# Changing a nanobody against the toxin RelE

The target was the addiction module toxin RelE from Bacteroidota: MKKLFDISFEDDALEFIEKLEPKAAEKVFKILERAQHEQDPKFFSKLTKSIWEFRIKFFGQEYRLLAFWHTEVKSLVICTHGFEKKTQKTPPNEIKKAEERRKNILKEN

The starting nanobody, numbered sequentially along its chain, was: QVQLVESGGGLVQPGGSLRLSCAASGFTIGSGFMTWVRQAPGKGPEWIADINYFGDTHRDDSTKGRFTISRDNAKNTLYLQMTSLKPEDTALYYCTAEIYGFASFYGGPKYRGPGTQVTVSS

In silico complex, binder last:
Amino acid sequence: MKKLFDISFEDDALEFIEKLEPKAAEKVFKILERAQHEQDPKFFSKLTKSIWEFRIKFFGQEYRLLAFWHTEVKSLVICTHGFEKKTQKTPPNEIKKAEERRKNILKEN
Amino acid sequence: QVQLVESGGGLVQPGGSLRLSCAASGFTIGSGFMTWVRQAPGKGPEWIADINYFGDTHRDDSTKGRFTISRDNAKNTLYLQMTSLKPEDTALYYCTAEIYGFASFYGGPKYRGPGTQVTVSS
């Protein structure tokens, strides 16, 4: 199977996954791998003009990993952090956090 | 073929309301990342609002919550509800679509309609 993009994880994204119970973390990596091989917005889709979102469902729990496309490294997605979604909408503060990290990592001001 | 056609623009007095429509064909509107953009004469394009695959919306702070994006999947139509209109809202308004799964992972091809003119004047 052809991998469509690579994923680089920031420390906070890894910390979030490591705090999940083992089966939930396994589901997260399974969905990330599926997103790398399938263009399905249920797994990975554009959330705002610059921020993308991985969506994972596990026994009624919903997890999100926020990410962005690297502008200079081809086919690279950088995952900034994760959280458990407890409301219907992605919290605006999580989006703002991802955007600030995107600007810092891409050296944009 | 993918096509976007806007309607609902026109002349309106300050403080008035309008609802713009963007009728889509050639794809299912719920499968795309849709935006509203405006462009006034002599200015660059200004992003107004977007709605993603799941129906989550985001809008520009500069409109102070006066504009609301929505969609009706049954009618395959995107909407922009505009209230408390001001003369500075005068512009050509158009919708864009990035259709998931049609192109590269860098956002895919971007389609836009011809736009509908909104003029806010006494």

Every structure and binding effect here was computed from models of the complex, and none was measured.

Mutant 1. The substitution p.Tyr100Phe removed the hydroxyl from a CDR3 tyrosine that rested against RelE's Pro41, Ser45 and Trp52. Predicted affinity decreased, and the starting design was kept. The mutant could not be placed reliably on the target, but the result suggested that a polar group mattered at this position.

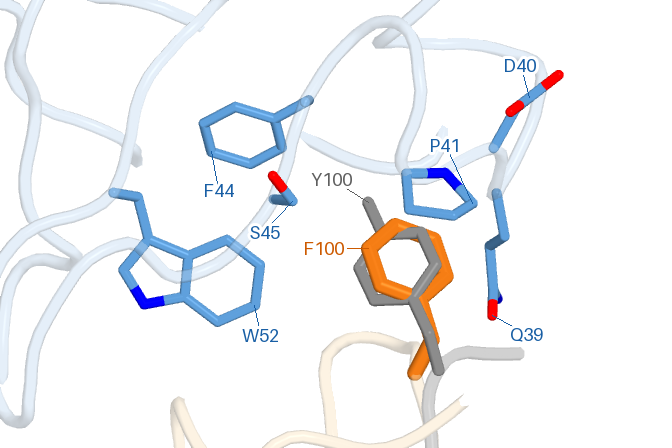
The p.Tyr100Phe site, with the old side chain in gray, the new one in orange and target residues, including Pro41, Ser45 and Trp52, in blue. Here and below, any dashes link polar atoms that lie close in one sampled model; the text counts only contacts that most of the models share.

Mutant 2. In p.Phe33Leu + p.Tyr53Ser, the nanobody gave up two rings: Phe33 in CDR1 had lain against RelE's Lys46 and Thr48, and Tyr53 in CDR2 against its Pro41. The pair came out far behind in the prediction and was dropped. No dependable binding arrangement emerged. Lost aromatic surface was a plausible cause, though neither substitution was tested alone.

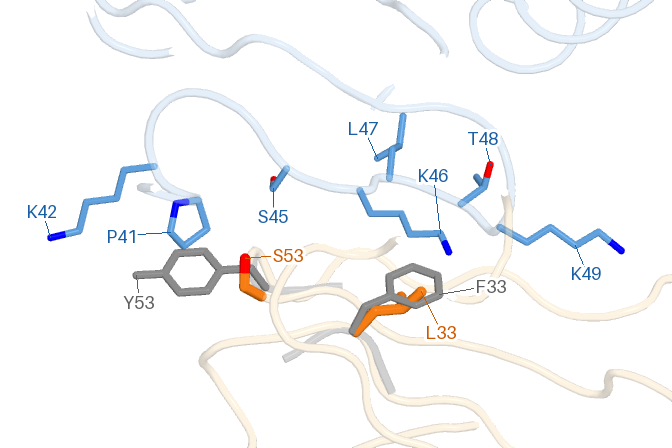
The p.Phe33Leu + p.Tyr53Ser mutant overlaid on the earlier complex, near RelE's Pro41, Lys46 and Thr48.

Mutant 3. With p.Gly101Asn, a CDR3 glycine that only grazed the target's Gln39 acquired a side chain. This was predicted to be harmless but no real gain, so it was not kept. The asparagine also just grazed Gln39. The neighboring Phe102 settled against RelE's Leu4, Phe5 and Gln39, and the contacts did not explain why that brought no benefit.

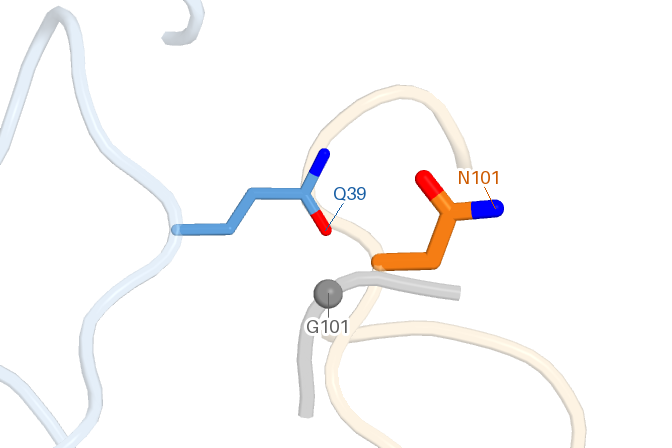
The p.Gly101Asn site beside RelE's Gln39, with the old binder overlaid on the new complex.

Mutant 4. The pair p.Asp56Glu + p.Phe102Pro altered a CDR2 aspartate close to the like charge of RelE's Glu53, and a CDR3 phenylalanine with no consistent partner. Predicted affinity stayed about the same, and the starting design remained. Glu56 formed salt bridges with the target's Arg55 and Lys85 but was still near Glu53, while Pro102 only brushed the target's Gln39. Gains and costs may have canceled.

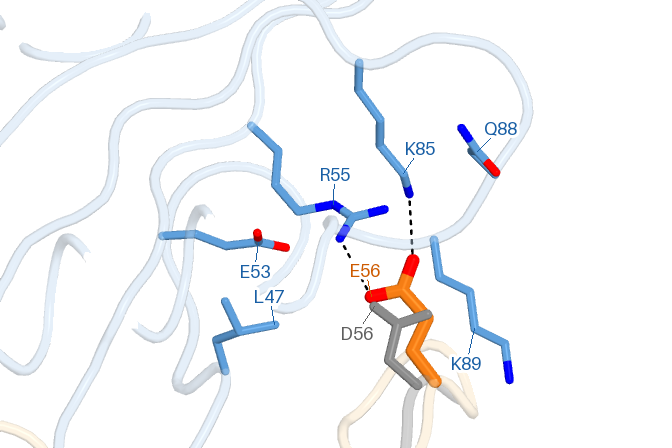
The p.Asp56Glu site among RelE's Glu53, Arg55 and Lys85.

Mutant 5. Both parts of p.Tyr100Asp + p.Phe105Met lay in CDR3, where Tyr100 had met RelE's Pro41, Ser45 and Trp52, and Phe105 its Leu4 and Trp69. Predicted affinity increased, making this the best design so far. Asp100 hardly reached the target, but Met105 lay against both tryptophans. The binder's Phe102 gained contact with RelE's Leu4 and Phe5, plus a backbone hydrogen bond to Gln39. Shedding bulky rings may have let the loop settle better, although the credit could not be divided.

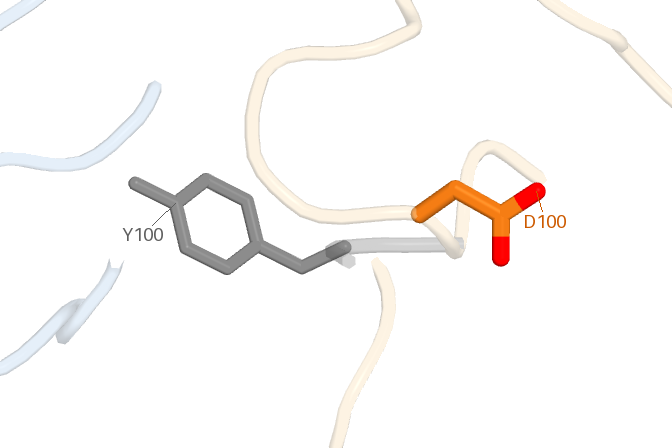
The p.Tyr100Asp site, with the old binder overlaid on the new complex and no target residue close enough to draw.

Mutant 6. In CDR2, p.Tyr53Trp + p.Asp56His enlarged the ring on RelE's Pro41 and removed the negative charge near its Glu53. The combination was predicted to be harmful and was discarded. The modeled complex was too uncertain to read. Tryptophan may have been too large, or histidine a poor neighbor for the target's positive Arg55.

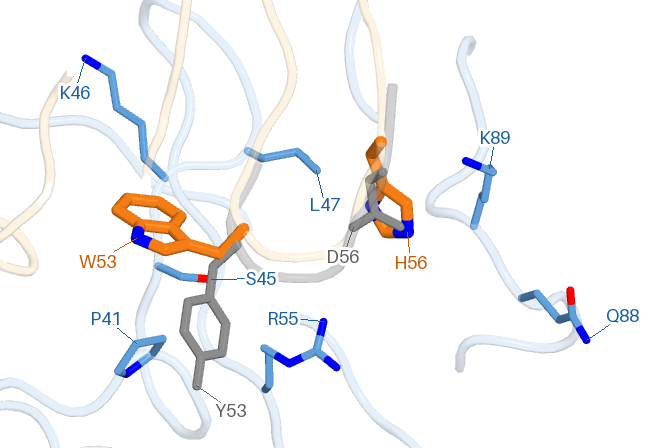
The p.Tyr53Trp + p.Asp56His sites with RelE's Pro41, Ser45 and Arg55.

Mutant 7. The substitution p.Asp100Phe put a ring back where the binder's aspartate had only skimmed RelE's Gln39. Predicted affinity decreased sharply, so Asp100 stayed. There was no trustworthy placement to inspect. Together with mutant 1, this suggested that a large, purely hydrophobic side chain did not suit the position, and that a residue with little direct contact could still matter.

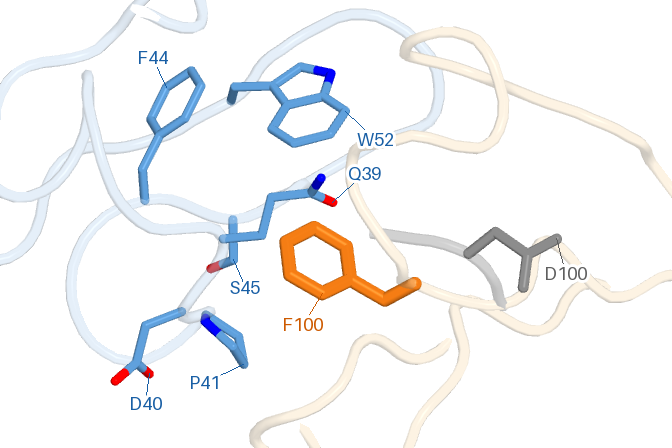
The p.Asp100Phe mutant overlaid on the earlier complex, near RelE's Gln39, Pro41 and Trp52.

Mutant 8. Three positions changed in p.Phe33Ser + p.Asn52Gln + p.His58Tyr. Phe33 had covered RelE's Lys46, Thr48 and Lys49. In CDR2, Asn52 had hydrogen-bonded to the backbone of that Lys46, and His58 had leaned on the target's Leu47, Thr48 and Ile95. The mutant came out far behind in the prediction and was set aside. It gave no reliable complex, perhaps because all three substitutions disturbed the hold on one stretch of RelE.

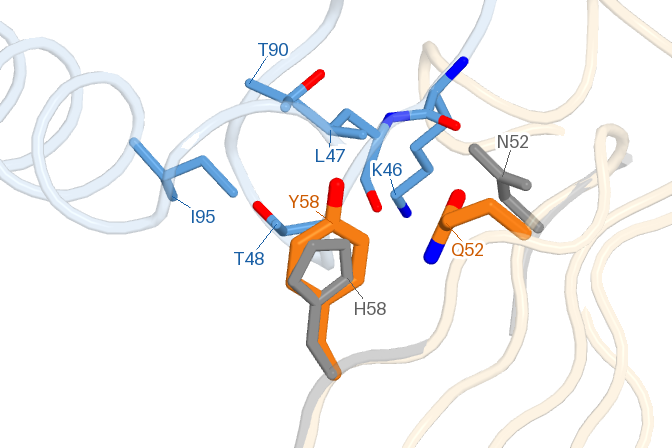
The p.Asn52Gln + p.His58Tyr sites overlaid on the earlier complex, beside RelE's Lys46, Leu47, Thr48 and Ile95.

Mutant 9. In p.Phe33Leu + p.Phe54Tyr, leucine replaced the ring over RelE's Lys46, Thr48 and Lys49, and a hydroxyl was added to the CDR2 ring touching its Pro41, Lys42 and Arg55. This was predicted to be very harmful and was not carried forward. The binding geometry was unresolved. Sharing p.Phe33Leu with mutant 2 made that substitution a suspect, without clearing the tyrosine.

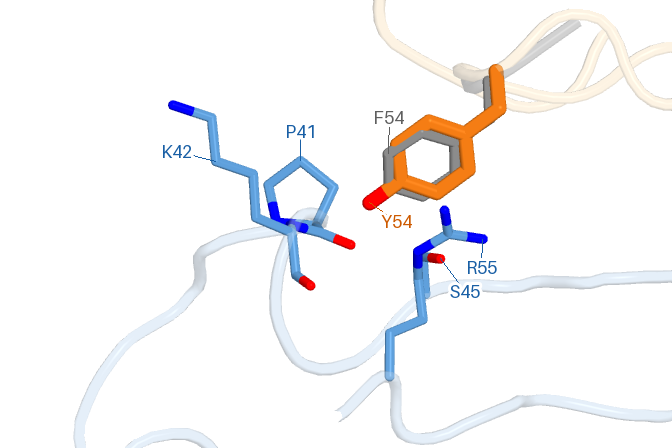
The p.Phe54Tyr site overlaid on the earlier complex, with RelE's Pro41, Lys42 and Arg55.

Mutant 10. The set p.Phe54His + p.His58Phe + p.Gly101Thr spanned CDR2 and CDR3. Phe54 had touched RelE's Pro41, Lys42 and Arg55, His58 its Leu47, Thr48 and Ile95, and Gly101, faintly, its Gln39 and Trp52. The mutant came out ahead in the prediction and became the best design so far. His54 stayed against Arg55 and hydrogen-bonded to it, to the target's Ser45 and to the Pro41 backbone. Phe58 kept the same largely hydrophobic partners, and Thr101 rested on RelE's Lys46 and Trp52. Elsewhere in the binder, Asn52 bonded to the Leu47 backbone and Asp56 traded its closeness to RelE's Glu53 for a salt bridge with Arg55, though Phe102 lost its Leu4 contact and Gln39 bond. Better matching of polar and nonpolar surfaces probably helped, but no single substitution was isolated.

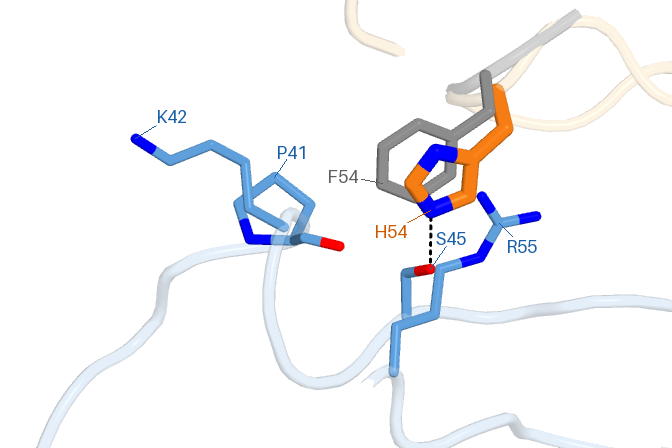
The p.Phe54His site with RelE's Pro41, Lys42, Ser45 and Arg55.

Mutant 11. With p.Tyr106Arg, CDR3 exchanged a tyrosine that lay on RelE's Trp69 and hydrogen-bonded to its Ser75 and Leu4 backbone. Predicted affinity decreased, and the tyrosine was retained. Arginine bonded only to the backbone of the target's Thr71, while Thr101 lost touch with RelE's Lys46 and Met105 with its Trp52. The ring had probably helped position the loop.

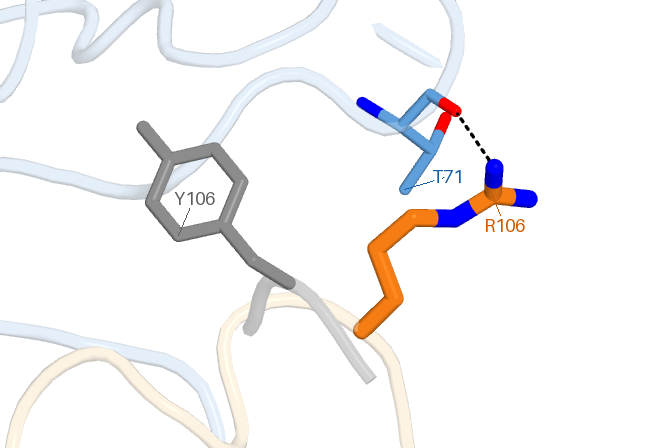
The p.Tyr106Arg site beside RelE's Thr71, with the old binder overlaid on the new complex.

Mutant 12. On its own, p.Asp56Glu lengthened the CDR2 side chain that formed a salt bridge with RelE's Arg55. It was predicted to be helpful and joined the best design so far. Glu56 left that bridge to lie against the target's Thr90, hydrogen-bonding to both its side chain and its backbone. The extra reach apparently outweighed the loss of Thr101's contact with RelE's Lys46 and Tyr106's bond to its Leu4. In mutant 4, the same substitution had come with a proline, in a different background, and had found other partners.

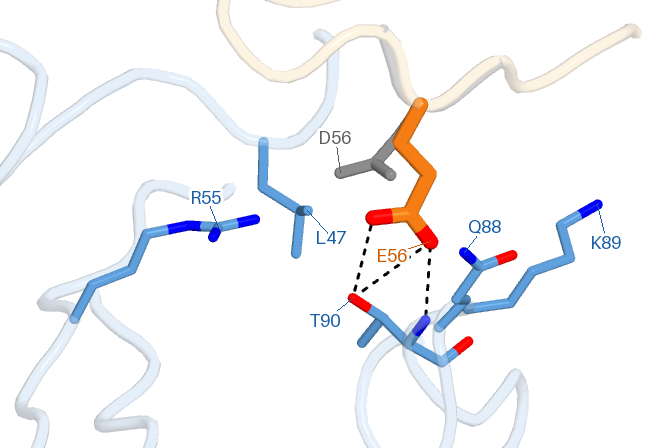
The p.Asp56Glu site with RelE's Arg55, Lys89 and Thr90.

Mutant 13. The substitution p.Asn52Phe replaced the CDR2 amide that hydrogen-bonded to the backbone of RelE's Leu47. A large decrease in predicted affinity followed, and Asn52 was kept. No convincing complex was found. A phenylalanine side chain could not make that bond, and its bulk probably crowded the target's backbone as well.

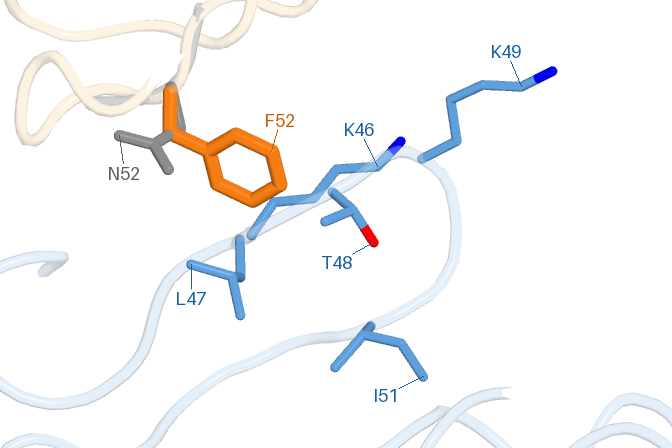
The p.Asn52Phe mutant overlaid on the earlier complex, next to RelE's Lys46, Leu47 and Thr48.

Mutant 14. In p.Phe33Ile + p.Met105Leu, branched side chains replaced the CDR1 ring on RelE's Lys46, Thr48 and Lys49 and the CDR3 methionine on its Trp69. The prediction put this pair far behind, and it was dropped. Its position on the target was uncertain. Every mutant lacking Phe33 had fared very poorly, suggesting that a flat ring suited the hydrocarbon stems of those lysines, although each had carried other substitutions.

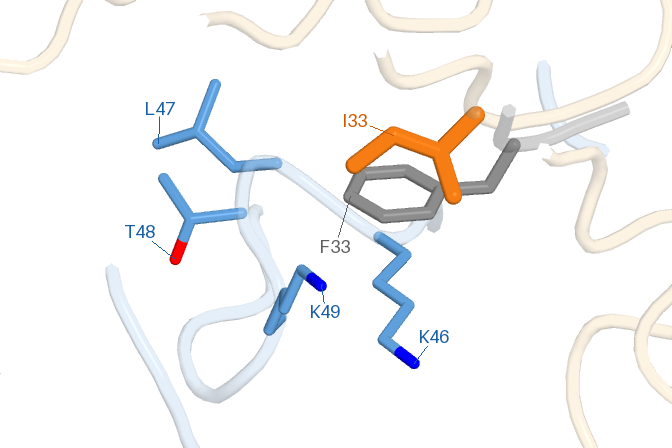
The p.Phe33Ile site with RelE's Lys46, Thr48 and Lys49.

Mutant 15. The pair p.Tyr53Val + p.Met105Ile put branched side chains in place of the tyrosine on RelE's Pro41 and the methionine on its Trp69. Predicted affinity increased, and both entered the best design so far. Val53 only brushed the target's Pro41 and Ser45, whereas Ile105 reached its Trp52 as well as Trp69. The binder's His54 now nestled against Pro41, and Thr101 regained RelE's Lys46. Isoleucine may have fitted the tryptophans better, or valine may have made room for His54.

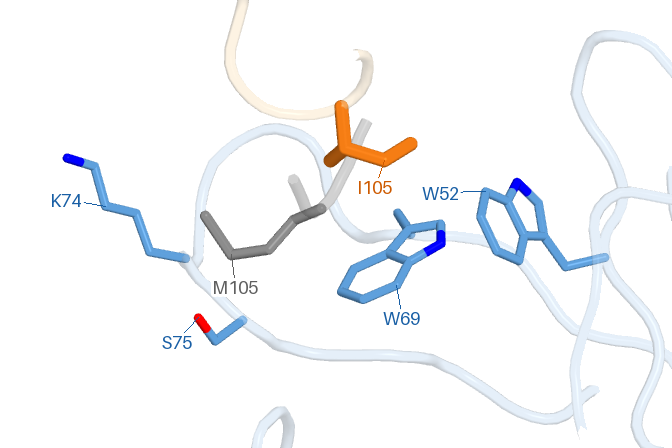
The p.Met105Ile site with RelE's Trp52 and Trp69.

Mutant 16. With p.Phe102Pro, CDR3 exchanged a ring that by now sat among RelE's Phe5, Gln39, Phe44, Trp52 and Trp69. The substitution was predicted to be harmful, so Phe102 stayed. Proline kept Gln39 and the tryptophans but missed Phe5 and Phe44, and His54 no longer rested on the target's Pro41. Proline was probably too small for this aromatic patch. Before mutant 4, the ring had had no steady contacts to lose.

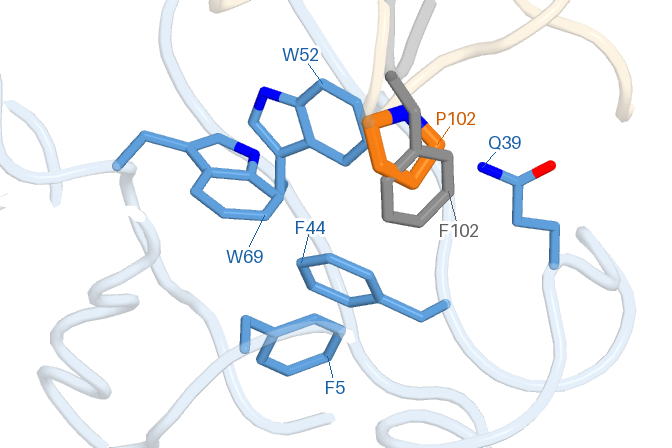
The p.Phe102Pro site among RelE's Phe5, Gln39, Phe44, Trp52 and Trp69.

Mutant 17. All of p.Asp100Phe + p.Ile105Leu + p.Tyr106Arg fell in CDR3. Asp100 had skimmed RelE's Gln39, Ile105 had pressed on its Trp52 and Trp69, and Tyr106 had lightly touched its Trp69, Lys74 and Ser75. Predicted affinity decreased greatly, and the mutant was rejected. Phe100 met the target's Gln39, Asp40, Pro41 and Trp52, Leu105 its Leu4 and Trp69, and Arg106 its Trp69 and His70 backbone. The binder's Thr101 and Phe102 gained backbone bonds to Gln39, but the former lost RelE's Lys46 and Trp52, and the latter its Phe5. The new contacts seemed to displace a better loop arrangement, consistent with mutants 7 and 11.

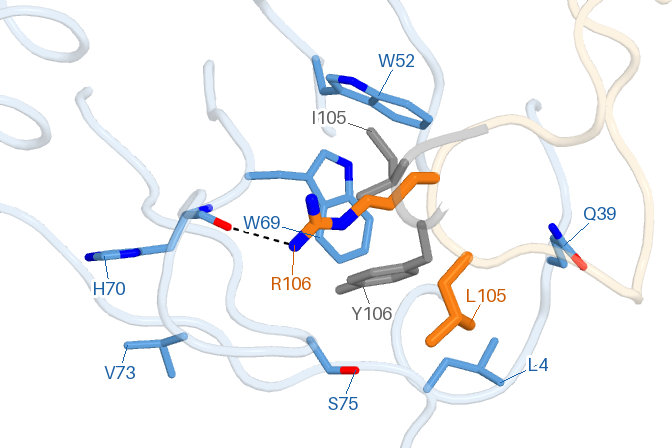
The p.Ile105Leu + p.Tyr106Arg sites near RelE's Leu4, Trp52, Trp69 and His70, with the old binder overlaid on the new complex.

The best design overall was mutant 15, which came out far ahead of the start in the prediction and gave a confidently modeled interface. It carried p.Tyr53Val + p.Phe54His + p.Asp56Glu + p.His58Phe + p.Tyr100Asp + p.Gly101Thr + p.Phe105Ile.

Its sequence was: QVQLVESGGGLVQPGGSLRLSCAASGFTIGSGFMTWVRQAPGKGPEWIADINVHGETFRDDSTKGRFTISRDNAKNTLYLQMTSLKPEDTALYYCTAEIDTFASIYGGPKYRGPGTQVTVSS

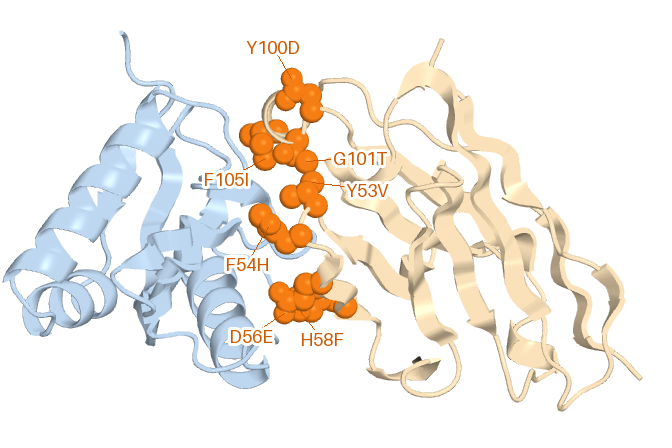
The whole final complex, with RelE in pale blue, the nanobody in pale orange and side chains that differ from the start as orange spheres.

The predictions favored a binder that held RelE's stretch from Lys46 to Lys49 with rings at positions 33 and 58 and a small amide, Asn52, bonded to the target's backbone. The binder's Glu98 formed a salt bridge with Lys46 and its framework Trp47 lay against Lys49, though neither was varied. Nearby, polar side chains of the right reach were preferred: His54 for the target's Ser45 and Pro41 backbone, and Glu56 for its Thr90. The aromatic patch around RelE's Trp52 and Trp69 was best covered by a compact Thr101, an aromatic Phe102 and a branched, hydrophobic Ile105, with a small, polar Asp100 alongside.

Single substitutions argued against phenylalanine at binder positions 52 and 100, arginine at 106, and proline at 102 once the ring there was engaged. Less directly, the predictions also favored keeping Phe33 and avoiding tryptophan at 53 combined with histidine at 56.